# Fitting a nanobody to a helical face of a PIN-family protein

This site asks a binder to cover exposed hydrophobic side chains while accommodating the acidic and basic residues around them. It lies on a mostly helical face of a putative PIN-family toxin component from Candidatus Gottesmanbacteria. Every structure and binding effect described here comes from calculation, not measurement.

Target sequence: MVVDTNVLIRALLKPDSSDGLVIRRAVEGKLDLFFSLKLITELKRTLTYKRIRKRAVTNDDVKIFLKTLLTFGNITSITEKINLCRDPDDNELLSIAVSIYKDSPVYLVTADKDLLVLKGKIEKVMIVTPQEFLRLRK

Starting nanobody: QVKLEESGGGLVQAGGSLRLSCAASGRISSSYIMGWFRQTPGKERELVAAILAVDDRTHYADSVKGRFTISRDNAKSTVYLQMNSLKPEDTAVYYCAAYSFLSLLHYWGPGTQVTVSS

Predicted structure:
């Protein structure tokens, strides 16, 4: 499973939201979370921005969160690149998803319209919203 | 609310062993990580060992790999740290913790002193 960076940030800020529930249900359902080193680096940079830090999220909260992703998540090398989007970050998410594909479609959980328009167009990747994921993974 | 309480700390000679226990009052979700942190005066807490409750995957700090083993008893909501081949550098207050992948919520025990004499 690959998760949009904004879904991860919202899940941290609002753990009881649908974004937070996506991650909890994935972990409880033993779905492996996959990241690239580039994605983790961008997430770290975004989370250290002062606006995020002032929303009752401490530096210790950020450190624990990132340590958890690095410890129990899966850092993936990009072996296949997708260049279907204008945004390089969207292409990074797609590239992670196709690189981890084996014999069943990889979930890509996002609310980004630029990714959602690609639903059904990439056989290896099941692009879903947080709400769609929660319906599918009851 | 979850409360954590450590036990098993104390004074031990270098090369010796100790077993720490952490009992949780209340239920901890299978999506939580339980672990041990340690702290020396004037320094930040550092992760020693962690276990993911859903499937018992473990992680160890490099400084303790091969010497320390984390385990848990799901039925008793208890996590253990077996510490072997102890060194004076392992001297610290050891804290039990429970935290989720995404948690702004994390729980700490009051800590237990481990002192390793040369």
């Amino acid at each position: 499973m690959v998760v949009d960076t904004n879904v991860l940030i919202r899940a941290l800020l609002k753990p009881d939201s649908s974004d937070g529930l996506v991650i909890r249900r994935a972990v409880e359902g033993k779905l492996d979370l996959f990241f690239s080193l580039k994605l983790i680096t961008e997430l770290k940079r975004t989370l250290t921005y002062k606006r995020i830090r002032k929303r009752a999220v401490t530096n210790d909260d950020v450190k624990i969160f990132l340590k958890t992703l690095l410890t129990f998540g899966n850092i993936t090398s990009i072996t296949e690149k997708i260049n279907l989007c204008r945004d390089p970050d969207d292409n990074e998410l797609l590239s992670i998803a196709v690189s981890i594909y084996k014999d069943s479609p990889v979930y890509l959980v996002t609310a980004d319209k630029d990714l959602l328009v690609l639903k059904g167009k990439i056989e290896k990747v099941m692009i879903v919203t947080p709400q769609e994921f929660l319906r599918l993974r009851k | 609310q979850v409360k954590l309480e450590e036990s098993g700390g104390g004074l031990v000679q270098a090369g010796g062993s100790l077993r720490l226990s952490c009992a949780a009052s209340g239920r901890i979700s299978s999506s939580y990580i339980m672990g041990w942190f340690r702290q020396t005066p004037g320094k930040e807490r550092e992760l020693v060992a962690a276990i993911l409750a859903v499937d018992d995957r473990t992680h160890y700090a490099d400084s303790v790999k091969g010497r320390f083993t984390i385990s848990r008893d799901n039925a008793k909501s208890t996590v253990y740290l077996q510490m072997n081949s102890l060194k004076p550098e392992d001297t610290a207050v050891y804290y039990c913790a429970a935290y989720s992948f995404l948690s702004l919520l994390h729980y700490w025990g009051p800590g237990t002193q481990v002192t390793v004499s040369s």

Numbering runs sequentially along each chain rather than following an antibody scheme. Replacements are always in the nanobody, and each mutant is made from and compared with the baseline, the best design so far.

## The nonpolar patch and its rim

The first mutant pairs Ser31→Arg in CDR1 with Val54→Ile in CDR2, and comes out behind in the prediction. Ser31 lies against target Val27 and Glu28, and Val54 against target Lys30. The larger side chains may crowd this rim, but the mutant has no reliable pose, and neither replacement can be blamed individually.

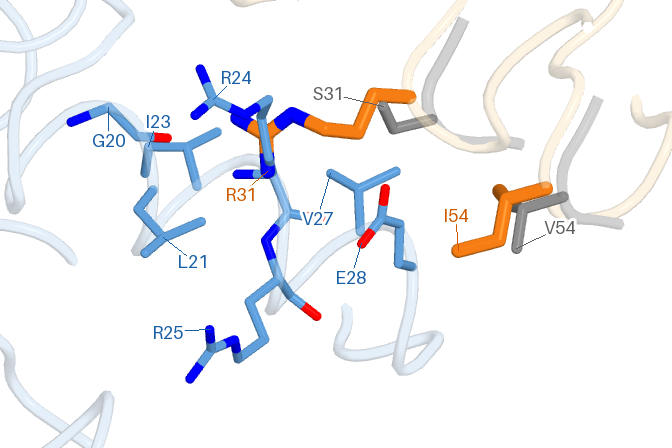
Ser31→Arg and Val54→Ile overlaid on the baseline pose near target Arg24, Val27 and Glu28, with old side chains gray, new ones orange and target residues blue. Throughout, dashed lines are the polar contacts of just the one model drawn; the discussion ignores those that don't recur across predictions.

Phe101→Val in CDR3 is predicted to weaken binding. The phenyl ring spans a largely nonpolar patch formed by target Val27, Leu33, Thr68, Leu69 and Phe72. Valine's position is uncertain, but it is probably too short to cover that surface.

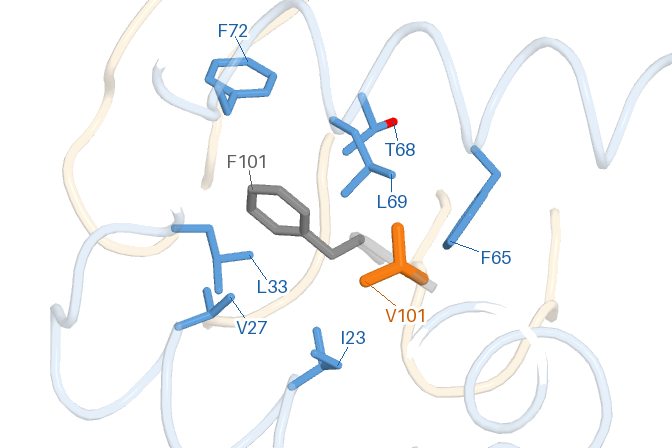
Phe101→Val among target Val27, Leu33, Thr68, Leu69 and Phe72.

Leu52→Tyr in CDR2 is a predicted loss. Leucine rests on target Phe72, and a longer, rigid ring with a hydroxyl may fit there poorly. No trustworthy complex emerges to check this.

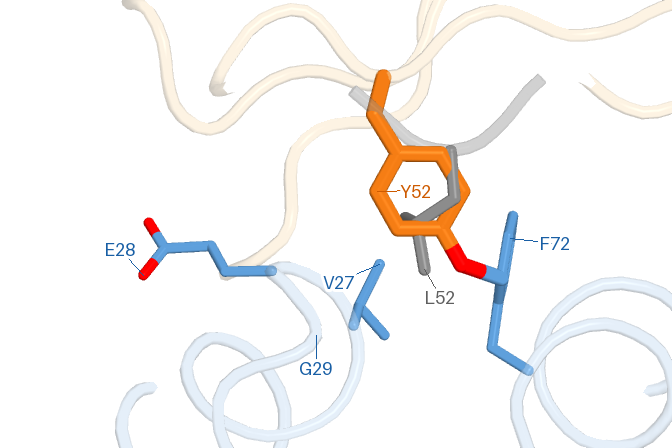
Leu52→Tyr near target Val27 and Phe72.

Together, Ser29→Thr, Val54→Ser and Phe101→Gly are predicted to destabilize the complex greatly. They disturb, respectively, a hydrogen bond to target Glu28, packing on target Lys30 and coverage of the nonpolar patch. Losing the ring is a plausible cause, given the valine result, but the effects are entangled and the pose unresolved.

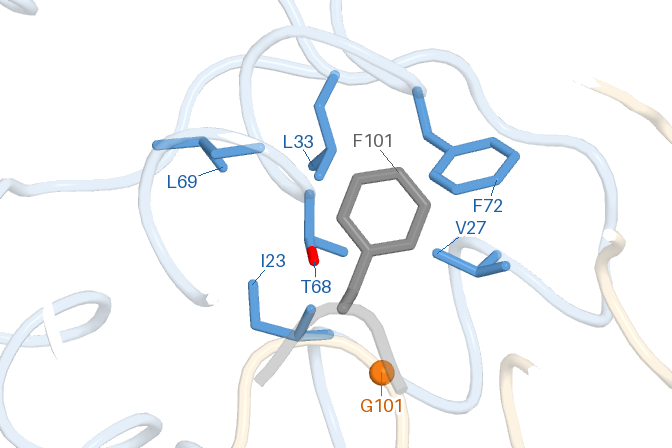
Phe101→Gly beside target Val27, Leu33, Leu69 and Phe72.

Ser30→Gly in CDR1 is predicted to be harmful. Serine only grazes target Glu28, so contacts do not explain the result, and the mutant cannot be placed with confidence. Glycine might make the loop too flexible.

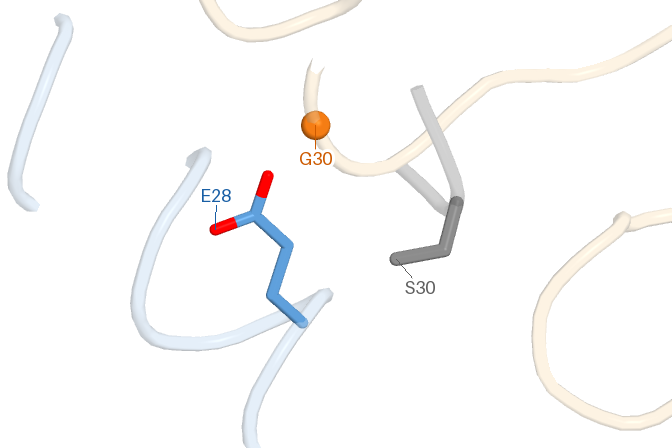
Ser30→Gly overlaid on the baseline pose near target Glu28.

Ile33→Leu in CDR1 plus Arg57→Tyr in CDR2 comes out far behind in the prediction. Ile33 touches target Thr68 and Phe72, while Arg57 both lies against Phe72 and hydrogen-bonds to its backbone. Either change could spoil that fit, and the new contacts are unknown.

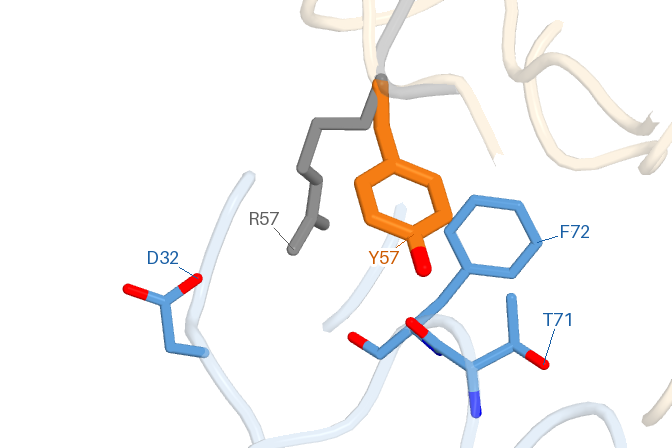
Arg57→Tyr overlaid on the baseline pose near target Asp32, Thr71 and Phe72.

Combining Ala50→Phe in CDR2 with His106→Tyr in CDR3 gives a large predicted loss. Alanine's methyl already reaches target Phe72, whereas His106 has no persistent partner. Crowding at position 50 is a reasonable suspicion, though nothing isolates it and no dependable pose results.

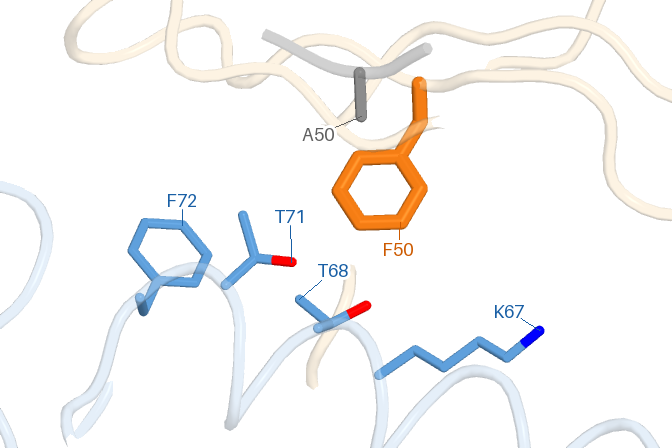
Ala50→Phe near target Thr68, Thr71 and Phe72.

## The CDR3 edge

Leu102→Arg is predicted to destabilize the complex. Leucine sits against target Gly20, Ile23 and Phe65, where a charged group would presumably shed water without finding a partner. The mutant's binding geometry remains uncertain.

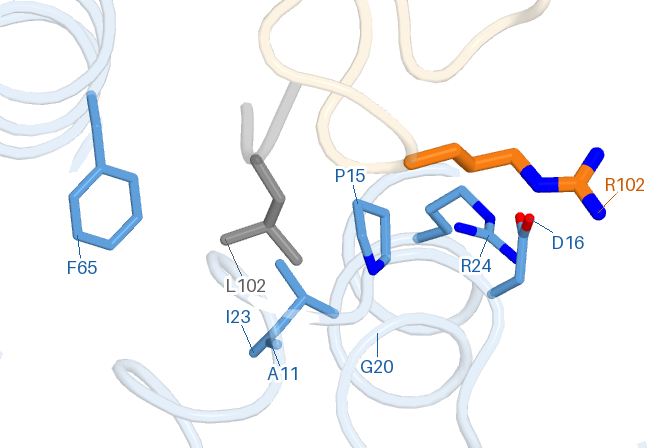
Leu102→Arg overlaid on the baseline pose near target Gly20, Ile23 and Phe65.

Leu104→Arg is predicted to strengthen binding. Leucine contacts target Leu12, Val57 and Asp61; arginine instead lies along target Pro15 and hydrogen-bonds to the backbone of target Leu13. Backbone carbonyls near a helix end are often free to accept hydrogen bonds, which may be why arginine suits this spot. The binder's Ser103 also picks up target Ile64 and Phe65. Arg104 joins the baseline.

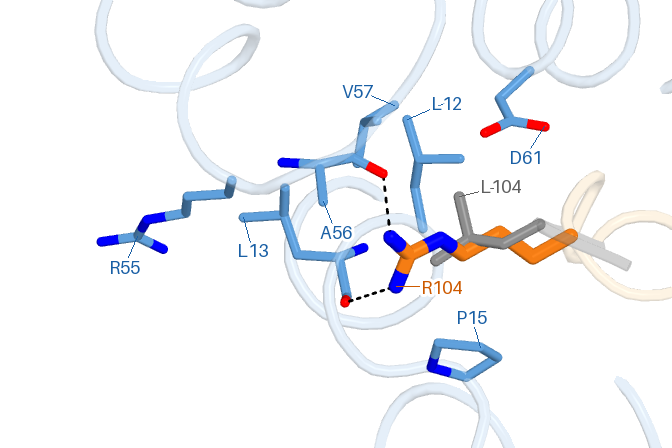
Leu104→Arg near target Leu12, Leu13, Pro15, Val57 and Asp61.

## Across the three loops

With Ser30→Gly and Leu52→Trp together, the predicted loss is large. Ser30 brushes target Val27 and Glu28, and Leu52 meets target Phe72. The mutant has no credible pose, and although the result echoes the earlier glycine and tyrosine losses, it cannot be apportioned.

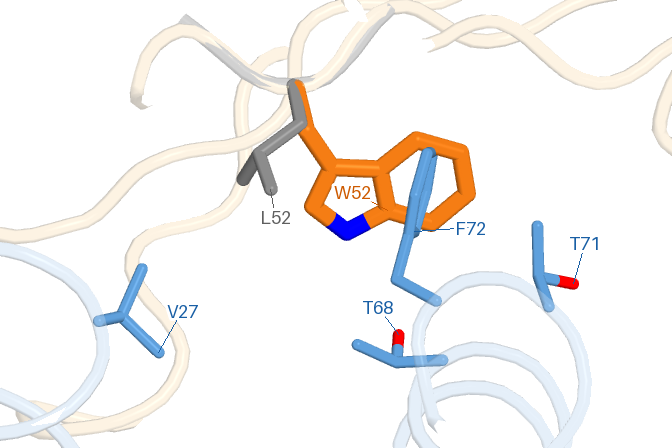
Leu52→Trp overlaid on the baseline pose near target Val27 and Phe72.

Ser31→Asp alone is predicted to weaken binding sharply. Serine sits against target Val27 and Glu28, so a carboxylate here risks repulsion from Glu28 unless something compensates. That is tentative, because the complex is poorly defined.

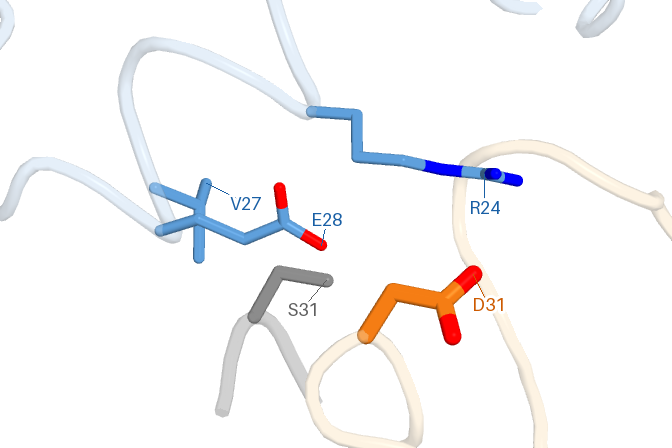
Ser31→Asp near target Arg24, Val27 and Glu28.

The CDR3 pair Tyr99→Trp and Leu102→Ile comes out ahead in the prediction. Tryptophan keeps tyrosine's contact with target Ile64 and adds a hydrogen bond to target Thr68. Leu102, by now against target Ala11, Pro15 and Ile23, gives way to an isoleucine that also reaches target Gly20. Elsewhere, the binder's Arg104 gains target Leu12, while its Arg57 loses a salt bridge to target Asp32. Either replacement could account for the gain, and both are kept.

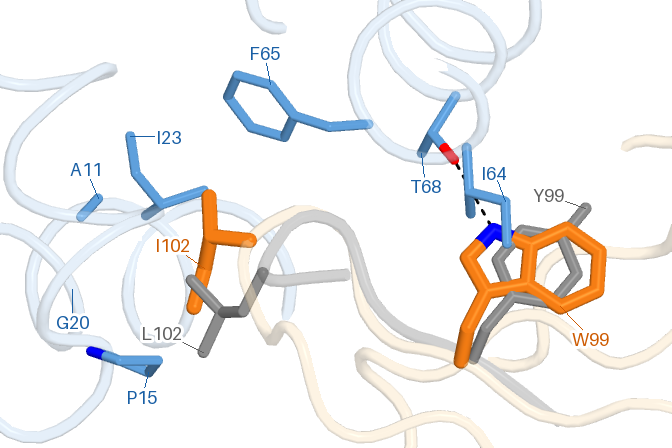
Leu102→Ile and Tyr99→Trp with target Ala11, Pro15, Gly20, Ile23, Ile64 and Thr68.

Ser31→Asp, Ile51→Tyr in CDR2 and Ser100→Thr in CDR3 together produce a large predicted gain. Aspartate retains serine's contacts and forms a salt bridge with target Arg24, despite the like charge of target Glu28 nearby. Position 51 only skims target Phe72 before and after. Thr100 lightly touches target Arg24 and Thr68, where serine had no lasting contact, and the binder's Leu105 now meets Arg24 too.

All three enter the baseline. Since the same aspartate was predicted to be very harmful earlier, its value evidently depends on context. The accompanying replacements, or the preceding CDR3 pair, may help it reach Arg24.

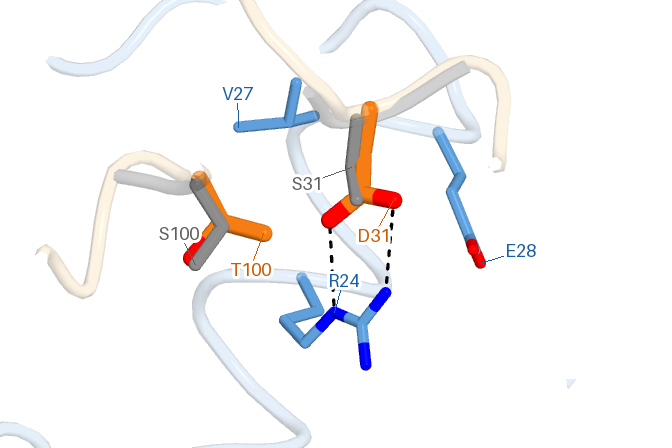
Ser31→Asp and Ser100→Thr near target Arg24, Val27 and Glu28.

## Phe72 and the polar margins

Ala50→Leu is predicted to be very harmful. Leucine keeps alanine's contact with target Phe72 and adds target Thr71, but distant contacts shift. Some form, while the binder's Ile102, Ser103 and Leu105 lose target Leu12, Asp61 and Arg24, respectively. Extra bulk probably changes how the whole nanobody sits, which also fits the Ala50→Phe mutant.

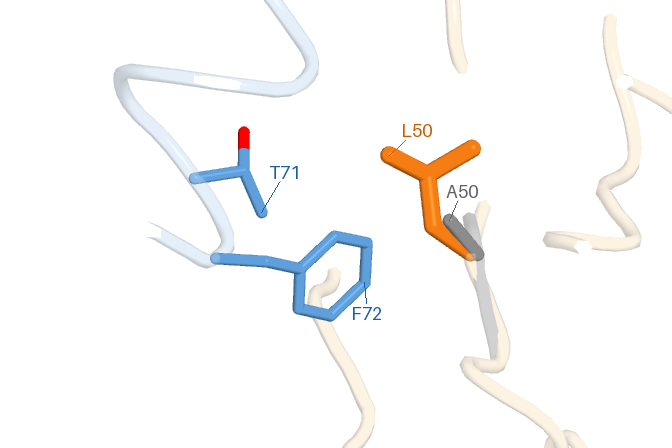
Ala50→Leu beside target Thr71 and Phe72.

Ser29→Thr with Arg104→Tyr falls far behind in the prediction. Threonine loses serine's hydrogen bond to target Glu28. Tyrosine rests on target Pro15 and Val57 but lacks the bonds that arginine now makes to the backbone of target Leu12 and Leu13. The binder's Ser103 also releases target Asp61, although its His106 bonds to that residue instead. Both replacements remove polar anchors, so either may be responsible.

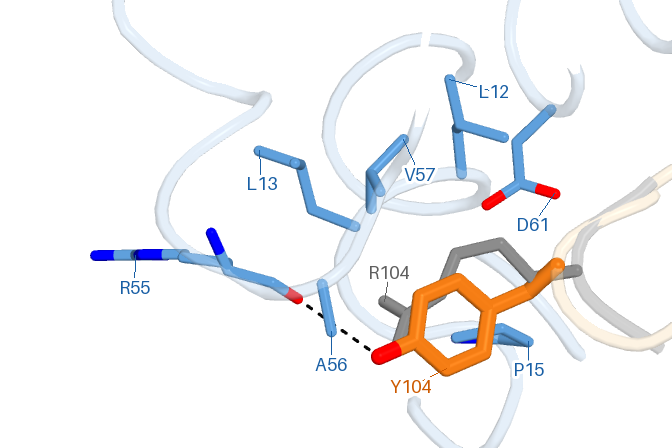
Arg104→Tyr near target Leu12, Leu13, Pro15 and Val57.

Asp31→Thr is predicted to destabilize the complex severely. Threonine still touches target Val27 and Glu28 but gives up the salt bridge to target Arg24, and the binder's Ile102 and Ser103 lose some packing. In this background, the ion pair appears to outweigh any repulsion from Glu28.

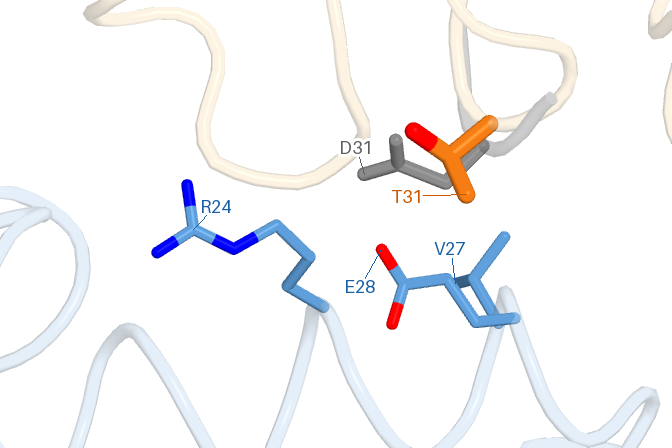
Asp31→Thr near target Arg24, Val27 and Glu28.

## The whole interface

The best design carries Ser31→Asp, Ile51→Tyr, Tyr99→Trp, Ser100→Thr, Leu102→Ile and Leu104→Arg. It comes out far ahead of the starting nanobody in the prediction, with a confidently modelled interface.

Final nanobody: QVKLEESGGGLVQAGGSLRLSCAASGRISSDYIMGWFRQTPGKERELVAAYLAVDDRTHYADSVKGRFTISRDNAKSTVYLQMNSLKPEDTAVYYCAAWTFISRLHYWGPGTQVTVSS

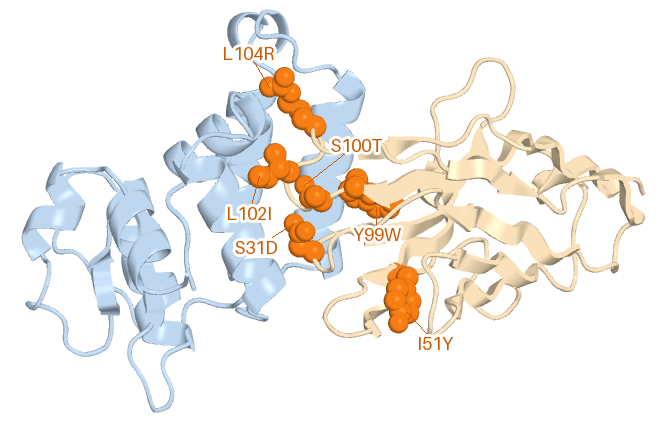
The final complex, with the target pale blue, the nanobody pale orange and side chains that differ from the start as orange spheres.

The predictions favor a nonpolar center with precisely placed polar groups around it. In the binder, that means phenylalanine at 101 over the target's Val27, Leu33 and Phe72 patch, an aliphatic residue at 102 near target Ile23, and small Ala50 with Leu52 against target Phe72. Trp99 fits target Ile64 and Thr68, though its separate contribution is unknown.

At the margins, they favor Arg104 bonding to the target's Leu12 and Leu13 backbone, and Asp31 provided it can pair with target Arg24. The hydrogen bonds from binder Ser29 to target Glu28 and from binder Arg57 to the target's Phe72 backbone seem worth keeping, though neither is tested alone. Avoid bulk at binder position 50, aromatic rings at 52, glycine at 30, a small side chain at 101 and arginine at 102.